The binder, a nanobody, covers a mostly helical patch on bacterial dihydroneopterin aldolase, where a cluster of tyrosines lies among acidic, basic and oily side chains. The structures and the direction of each binding change come from computation, and no measurement has confirmed them.

Target sequence: MPFNDDYIELNNIIAATYLGITPEEQSIKQDILINIKLYKDLKSSAVSDKIEDTINYSDVINYLYYELAKTKFNLIESLAEYLASSLADVFNPYAIELDISKTNPPLDYYPDSKITIHIYRKFKES

Starting binder: QVQLQESGGGLVQAGGSLRLSCAASGSKISNLVVGWYRQAPGKQREFVAISLEYTINEAGSVKGRFTISRDNAKNTVYLQMNSLEPEDTAVYYCNVFYNGEQYWGQGTQVTVSA

Predicted starting complex, target first:
């Protein structure tokens, strides 16, 4: 089924969340960088030219901030898994790709480093 | 600051309907992310429904039975619950995202008897 190369991509979303295992990481929100691809057939909205027939990207961004404000995770991959599941519940994509980066990890010998987790999650109609 | 007060819960027989209300004060909610969550005894709080500016969705377990709506003039969010089942028994919470923060109501009890 070659139907689902279509996607909406949101890049360079800057957010803040509690993330990590150290006491400092758990007490102060960290800046993270998020990239999202939501795979969904775009043909219907392309034909209708109506905003209600597509995934509204401002709704995606607002929902992302909404979820980040109520979550705390130890691991980047746990945050990524949660966000993928949450986005799927609301926007019903065929698949999601997520990149989440910690831009200031606590690595003493690696200042200014960036740690990025990439996940891909495919969803099927049950 | 935003304050939320849920109402409309109660005891209802299976198959019945209830409409929950969440009155907001302290800010207009017209363009805010608003949602409904529920928590049954001994379980984690779970998603029920959400309304963004253009997007509305309901959890799969309630889709087709529950509908989120809002009345911006009354600064109020509703959850219309139809075809209620005993498994819907829970405390229902409304929730709003404002100024980077989540605000929650105190909850309203819904009990569905067989």
């Amino acid at each position: 089924m070659p139907f689902n190369d279509d996607y909406i991509e949101l890049n360079n979303i800057i957010a803040a969340t509690y993330l990590g295992i150290t006491p400092e990481e758990q007490s102060i929100k960290q800046d993270i960088l998020i990239n999202i691809k939501l795979y969904k057939d775009l043909k219907s909205s392309a034909v209708s030219d109506k905003i209600e027939d597509t995934i509204n990207y401002s709704d995606v961004i607002n929902y992302l901030y909404y979820e980040l404000a109520k979550t705390k995770f130890n691991l980047i991959e746990s945050l990524a898994e949660y966000l993928a599941s949450s986005l799927a519940d609301v926007f019903n994509p065929y698949a999601i790709e997520l990149d989440i980066s910690k831009t200031n990890p606590p690595l003493d010998y690696y200042p200014d480093s960036k740690i990025t987790i990439h996940i891909y999650r495919k969803f099927k109609e049950s | 600051q935003v304050q939320l007060q849920e109402s409309g819960g109660g005891l209802v027989q299976a198959g019945g309907s209830l409409r929950l209300s969440c009155a907001a004060s302290g800010s207009k909610i017209s363009n805010l992310v608003v949602g409904w969550y529920r928590q049954a005894p001994g379980k984690q709080r779970e998603f029920v429904a959400i309304s963004l500016e253009y997007t509305i969705n309901e959890a799969g377990s309630v889709k087709g039975r529950f509908t989120i709506s809002r009345d911006n003039a009354k600064n109020t969010v509703y959850l219309q619950m139809n075809s209620l089942e005993p498994e819907d028994t829970a405390v229902y919470y409304c929730n709003v995202f404002y100024n980077g923060e989540q605000y929650w109501g105190q909850g309203t009890q819904v009990t569905v008897s067989a």

Residues are numbered sequentially along each chain, not by an antibody scheme. At the start, the binder's CDR2 loop spans the target's D59, Y63, V90 and F91, while CDR3 gathers around the target's Y66. Every mutation is in the binder, and each mutant is made from the running best and compared with it.

## Mutant 1: I56L and Q102H

What is the call on I56L with Q102H: keep, cut, or indifferent?

Prediction: Keep; modelled binding improves. In CDR3, histidine retains glutamine's hydrogen bond to the backbone of target Y66 and its packing against Y66 and K70, and it also reaches A69. Binder Y37 loses its hydrogen bond to target K70. Position 56 in CDR2 has no lasting contact either way. The flat ring may fit the helix better, though neither mutation is tried alone. Both enter the running best.

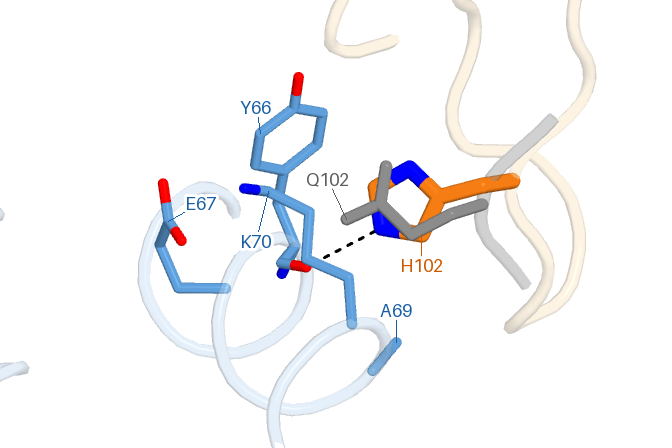
Q102H beside target Y66, E67, A69 and K70, with the old side chain gray, the new one orange and target residues blue. Dashes in these pictures mark polar contacts in a single prediction; only those that persist from model to model count as bonds in the text.

## Mutant 2: L52H and E53H

Would L52H with E53H likely compromise the binder's hold on the target?

Prediction: Yes, the hold is expected to weaken greatly. In the running best, these CDR2 residues both meet target D59: L52 lies against it and Y63, and E53 hydrogen-bonds to it through the backbone. The mutant has no reliable pose. A polar ring may suit leucine's niche poorly, but either histidine could be responsible.

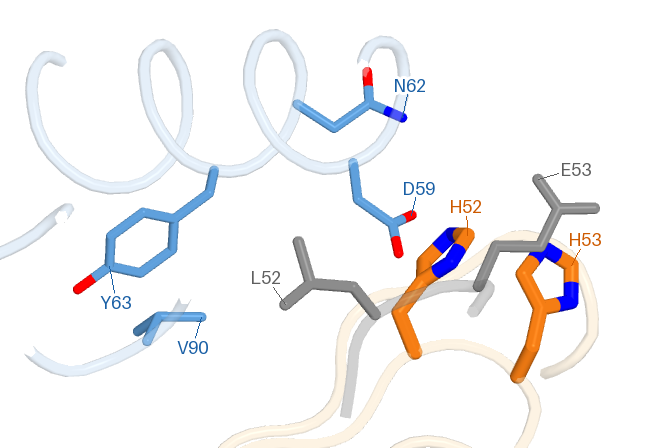
L52H and E53H laid onto the earlier pose, with target D59, N62, Y63 and V90.

## Mutant 3: Y54G

What does Y54G do to affinity for the target?

Prediction: It lowers the computed affinity sharply. The CDR2 tyrosine rests against target I51, N56 and D59, and its backbone hydrogen-bonds to D59. With glycine, the binder cannot be placed with confidence. Removing the side chain probably sacrifices that packing and loosens the loop around D59.

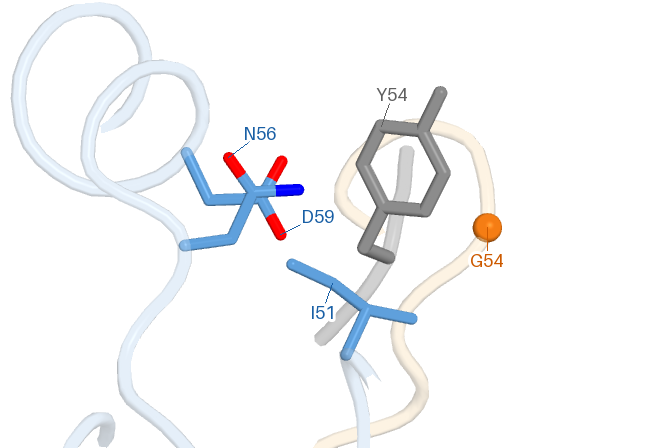
Y54G with target I51, N56 and D59.

## Mutant 4: L52V and F97N

Does L52V with F97N improve or worsen binding?

Prediction: It worsens modelled binding by a wide margin. Valine shortens the CDR2 side chain that reaches target D59 and Y63. Asparagine puts a small polar group where the CDR3 phenylalanine covers target Y65, Y66 and A69. No dependable pose emerges, so lost nonpolar contact at either site is only a plausible explanation.

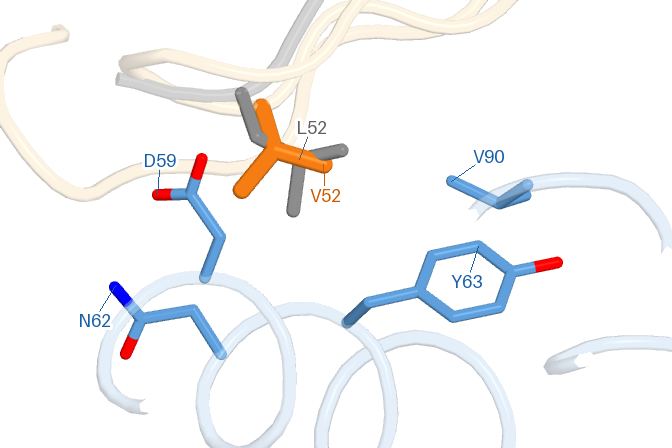
L52V with target D59, N62, Y63 and V90.

## Mutant 5: T55L

Is T55L one to keep, one to cut, or a matter of indifference?

Prediction: Cut; computed binding worsens. This CDR2 threonine hydrogen-bonds to target D59 through both backbone and side chain, and packs against D59 and F91. Leucine keeps the backbone bond and lies against target V90 and F91, while binder Y37 and L52 gain contact with target Y66 and F91, respectively. The added packing apparently cannot replace a hydroxyl paired with the carboxylate.

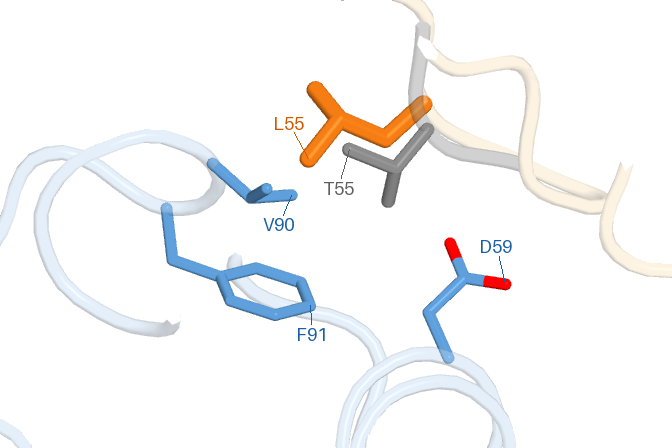
T55L with target D59, V90 and F91.

## Mutant 6: I50M and T55Y

Are I50M and T55Y likely to compromise the binder's grip?

Prediction: Yes, the modelled grip weakens. In CDR2, methionine keeps isoleucine's contact with target Y63 but loses Y66. Tyrosine gives up threonine's hydrogen bonds to target D59, bonding instead to the backbone of target T54 and touching D59, V90 and F91.

Binder L52 gains target F91, but binder Y54 stops packing on D59, and binder N57 and N95 lose their hydrogen bonds to target D89 and Y66. The disrupted bonding to D59 echoes T55L, though methionine may share the blame.

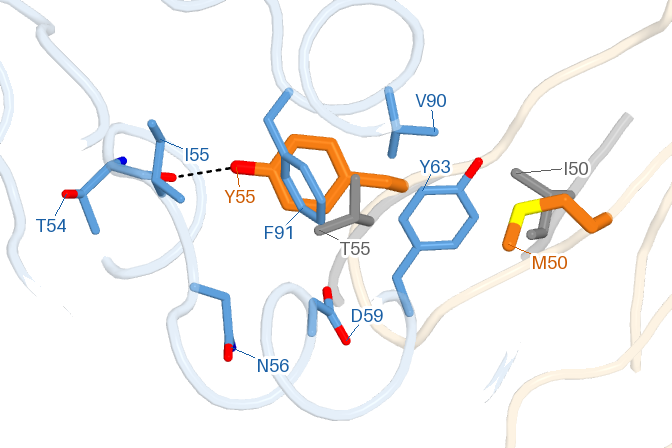
T55Y and I50M with target T54, I55, N56, D59, Y63, V90 and F91.

## Mutant 7: Y54D and G100E

How do Y54D and G100E affect affinity?

Prediction: They leave the expected affinity about unchanged. Aspartate keeps tyrosine's contacts with target I51 and N56 and the backbone bond to D59. It adds a hydrogen bond to N56, but stops packing on D59 and brings a like charge close to it. Binder L52 gains target N62, and position 100 in CDR3 only grazes target A69 before and after.

Gains and losses may cancel, and position 54 seems able to do without a ring. Neither mutation is carried forward.

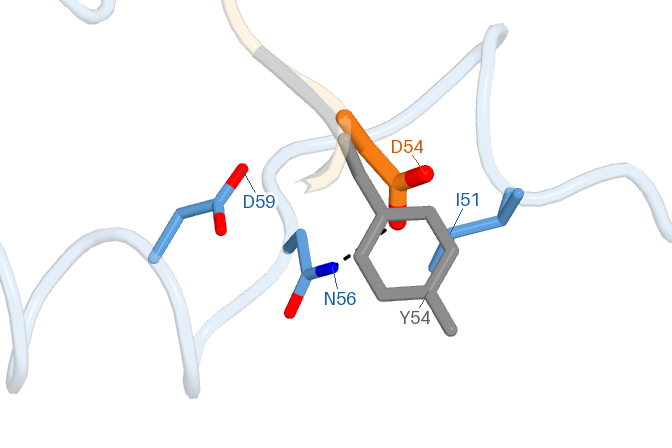
Y54D with target I51, N56 and D59.

## Mutant 8: L52K

Can you tell me whether L52K improves or worsens binding to the target?

Prediction: It worsens computed binding a great deal. Leucine's packing against target D59 and Y63 gives way to a model with no trustworthy pose. Lysine might seem a natural partner for D59, but this site probably needs a nonpolar filler, and burying a charge is costly. That reading also fits the histidine and shorter valine mutants.

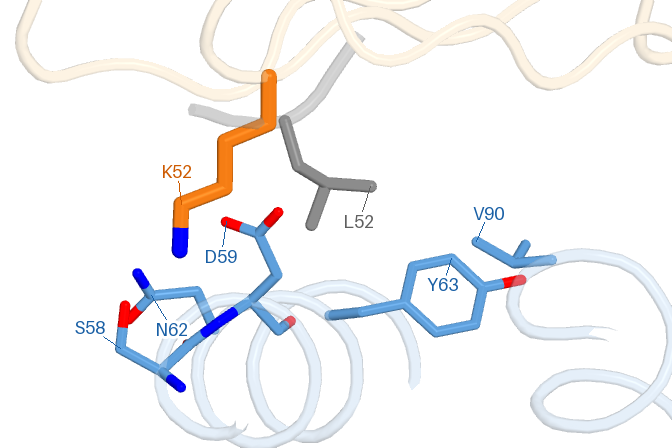
L52K laid onto the earlier pose, with target S58, D59, N62, Y63 and V90.

## Mutant 9: N95K

Keep, cut, or indifferent: where does N95K fall?

Prediction: Cut; predicted binding weakens. The CDR3 asparagine both touches target Y66 and hydrogen-bonds to it. Lysine keeps only the packing and puts a positive charge near target K70, while binder H102 loses contact with target A69. The missing bond and the repulsion probably both matter.

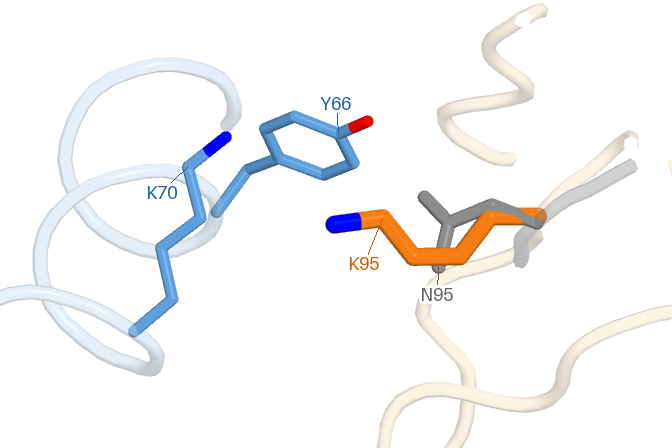
N95K with target Y66 and K70.

## Mutant 10: I50Y and F97Q

Would I50Y with F97Q put the binder's hold at risk?

Prediction: Yes, the modelled hold is far weaker. Binder I50 sits against target Y63 and Y66, and binder F97 covers Y65, Y66 and A69. The mutant finds no convincing pose. Tyrosine may crowd the first site and glutamine may be too polar for the second, but their effects cannot be separated.

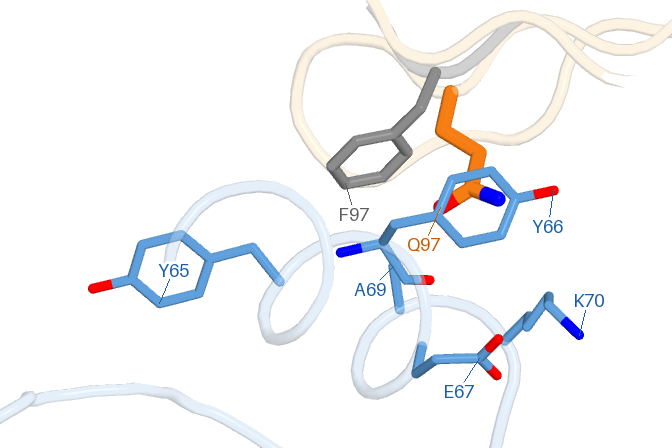
F97Q laid onto the earlier pose, with target Y65, Y66, E67, A69 and K70.

## Mutant 11: Y54L and F97Y

What happens to affinity with Y54L and F97Y?

Prediction: The computed affinity falls. Leucine retains contact with target I51 and N56 and the backbone bond to D59, but no longer packs on D59. Unlike aspartate, it offers no new hydrogen bond in return. Tyrosine at 97 touches the same target residues as phenylalanine, so the contacts point toward position 54, although the added hydroxyl could also carry a cost.

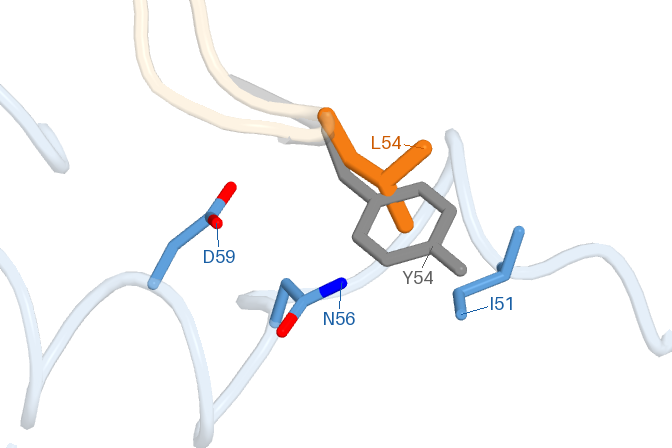
Y54L with target I51, N56 and D59.

## Mutant 12: E58Y

Does E58Y improve or worsen binding to the target?

Prediction: It improves modelled binding. Neither glutamate nor tyrosine at this CDR2 position makes steady contact with the target, so the contacts do not explain the gain. Removing a negative charge or steadying the loop might contribute. E58Y joins the running best.

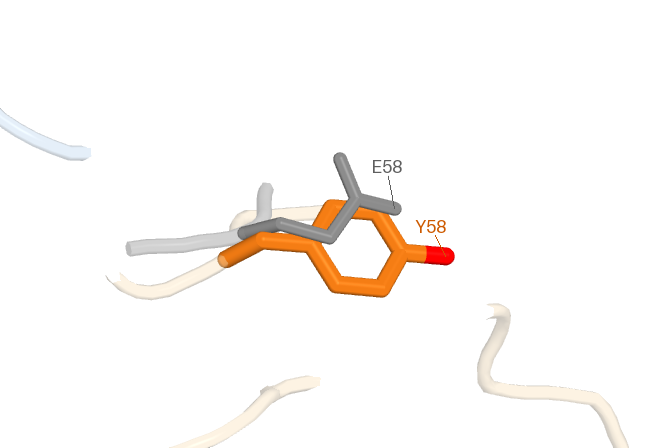
E58Y, with no target residue close enough to be drawn.

## Mutant 13: N57G and N99G

Should N57G with N99G be kept, cut, or regarded as indifferent?

Prediction: Keep; binding is expected to improve. In CDR2, asparagine 57 hydrogen-bonds to the backbone of target D89 and packs against V90, whereas glycine merely brushes them. Yet binder I50 gains target V90, binder T55 gains packing on target D59, and binder framework residue K63 forms a hydrogen bond to target N92.

Glycine may let CDR2 settle closer. Position 99 in CDR3 has no lasting contact before or after, but an indirect effect remains possible. Both mutations enter the running best.

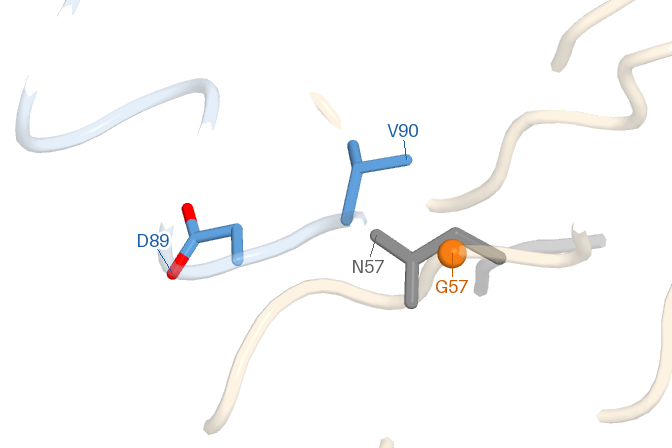
N57G with target D89 and V90.

## Mutant 14: G57E and H102M

Would G57E with H102M likely loosen the binder's hold?

Prediction: Yes, the computed hold loosens considerably. Glutamate packs against target V90 and binder V33 gains target N62, but the contacts that binder I50, T55 and K63 gained with the glycines disappear. Methionine still touches target Y66, A69 and K70, without histidine's hydrogen bond to the Y66 backbone. Renewed bulk at 57 and the lost bond at 102 could each contribute.

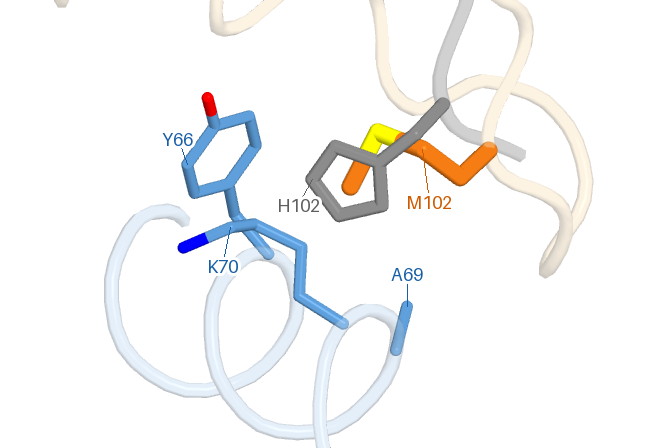
H102M with target Y66, A69 and K70.

## Mutant 15: V33F and I50W

What do V33F and I50W do to affinity?

Prediction: They lower the predicted affinity greatly. Binder V33 in CDR1 touches target Y66, and binder I50 now lies against Y63, Y66 and V90. With both enlarged, no credible pose is found. Two big rings probably overfill the space beside Y66.

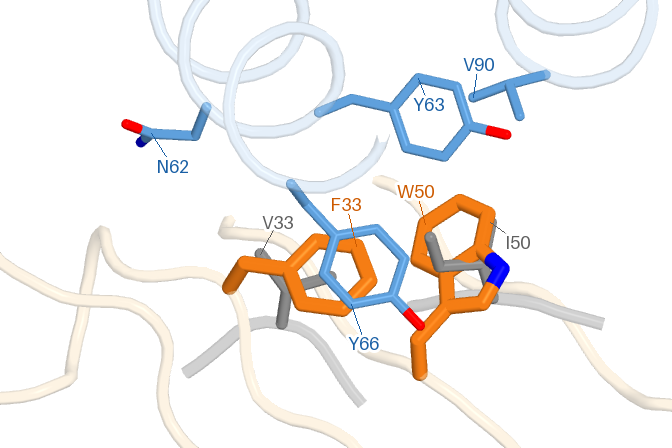
I50W and V33F with target N62, Y63, Y66 and V90.

## Mutant 16: V33F and I50A

Does V33F with I50A improve or worsen binding?

Prediction: It worsens modelled binding severely. Phenylalanine extends valine's contact with target Y66 to N62 and Y63, but alanine loses all of isoleucine's steady contacts. Binder F47 and L52 pick up target D89 and V90, respectively. These additions apparently cannot replace isoleucine, though V33F is never tried alone and may itself be harmful.

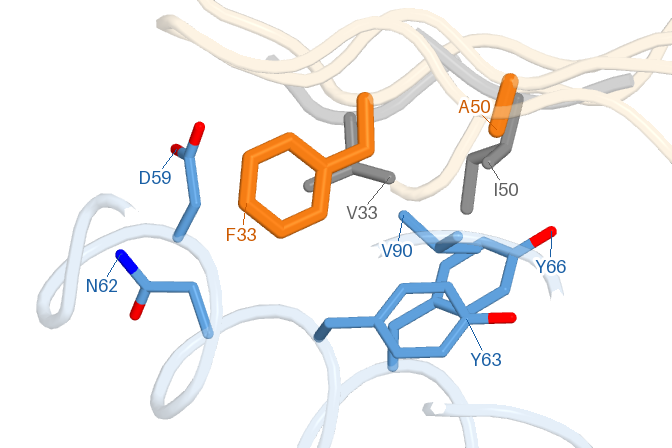
V33F and I50A with target D59, N62, Y63, Y66 and V90.

## What the target wants

The overall best is mutant 13, carrying I56L, N57G, E58Y, N99G and Q102H. It has a confidently modelled interface and is predicted to bind far better than the starting design.

Final binder: QVQLQESGGGLVQAGGSLRLSCAASGSKISNLVVGWYRQAPGKQREFVAISLEYTLGYAGSVKGRFTISRDNAKNTVYLQMNSLEPEDTAVYYCNVFYGGEHYWGQGTQVTVSA

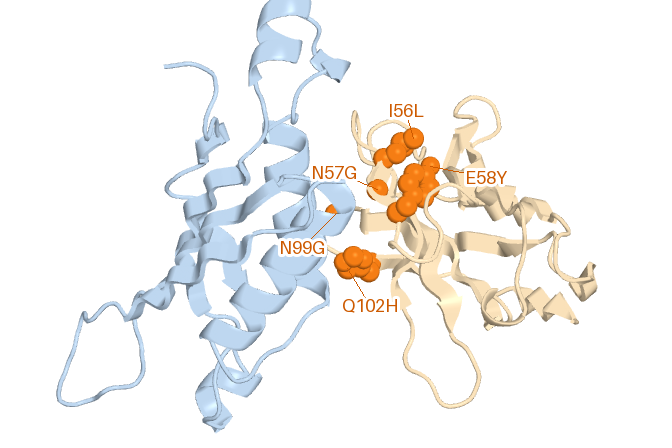
The final complex, with the target pale blue, the binder pale orange and side chains that differ from the start as orange spheres.

The predictions favor a binder anchored on target D59 and Y66. The backbone of binder residues 53 to 55 hydrogen-bonds to D59, with a small hydroxyl side chain at 55 adding another bond. Position 54 needs a side chain that reaches target I51 and N56, with tyrosine or aspartate serving best. Medium-sized nonpolar residues, I50 and L52, cover target Y63.

Around target Y66, the favored binder residues are a compact V33, an aromatic F97, and hydrogen-bonding Y37, N95 and H102. Toward the edge, the best design has glycine at 57 and tyrosine at 58, with binder K63 reaching target N92.

The predictions argue against lysine at 52 or 95, glycine at 54, and bulky replacements for threonine at 55. Less directly, since the evidence comes from paired mutations, they discourage resizing 33 and 50, putting polar amides at 97, and giving up the hydrogen bond at 102.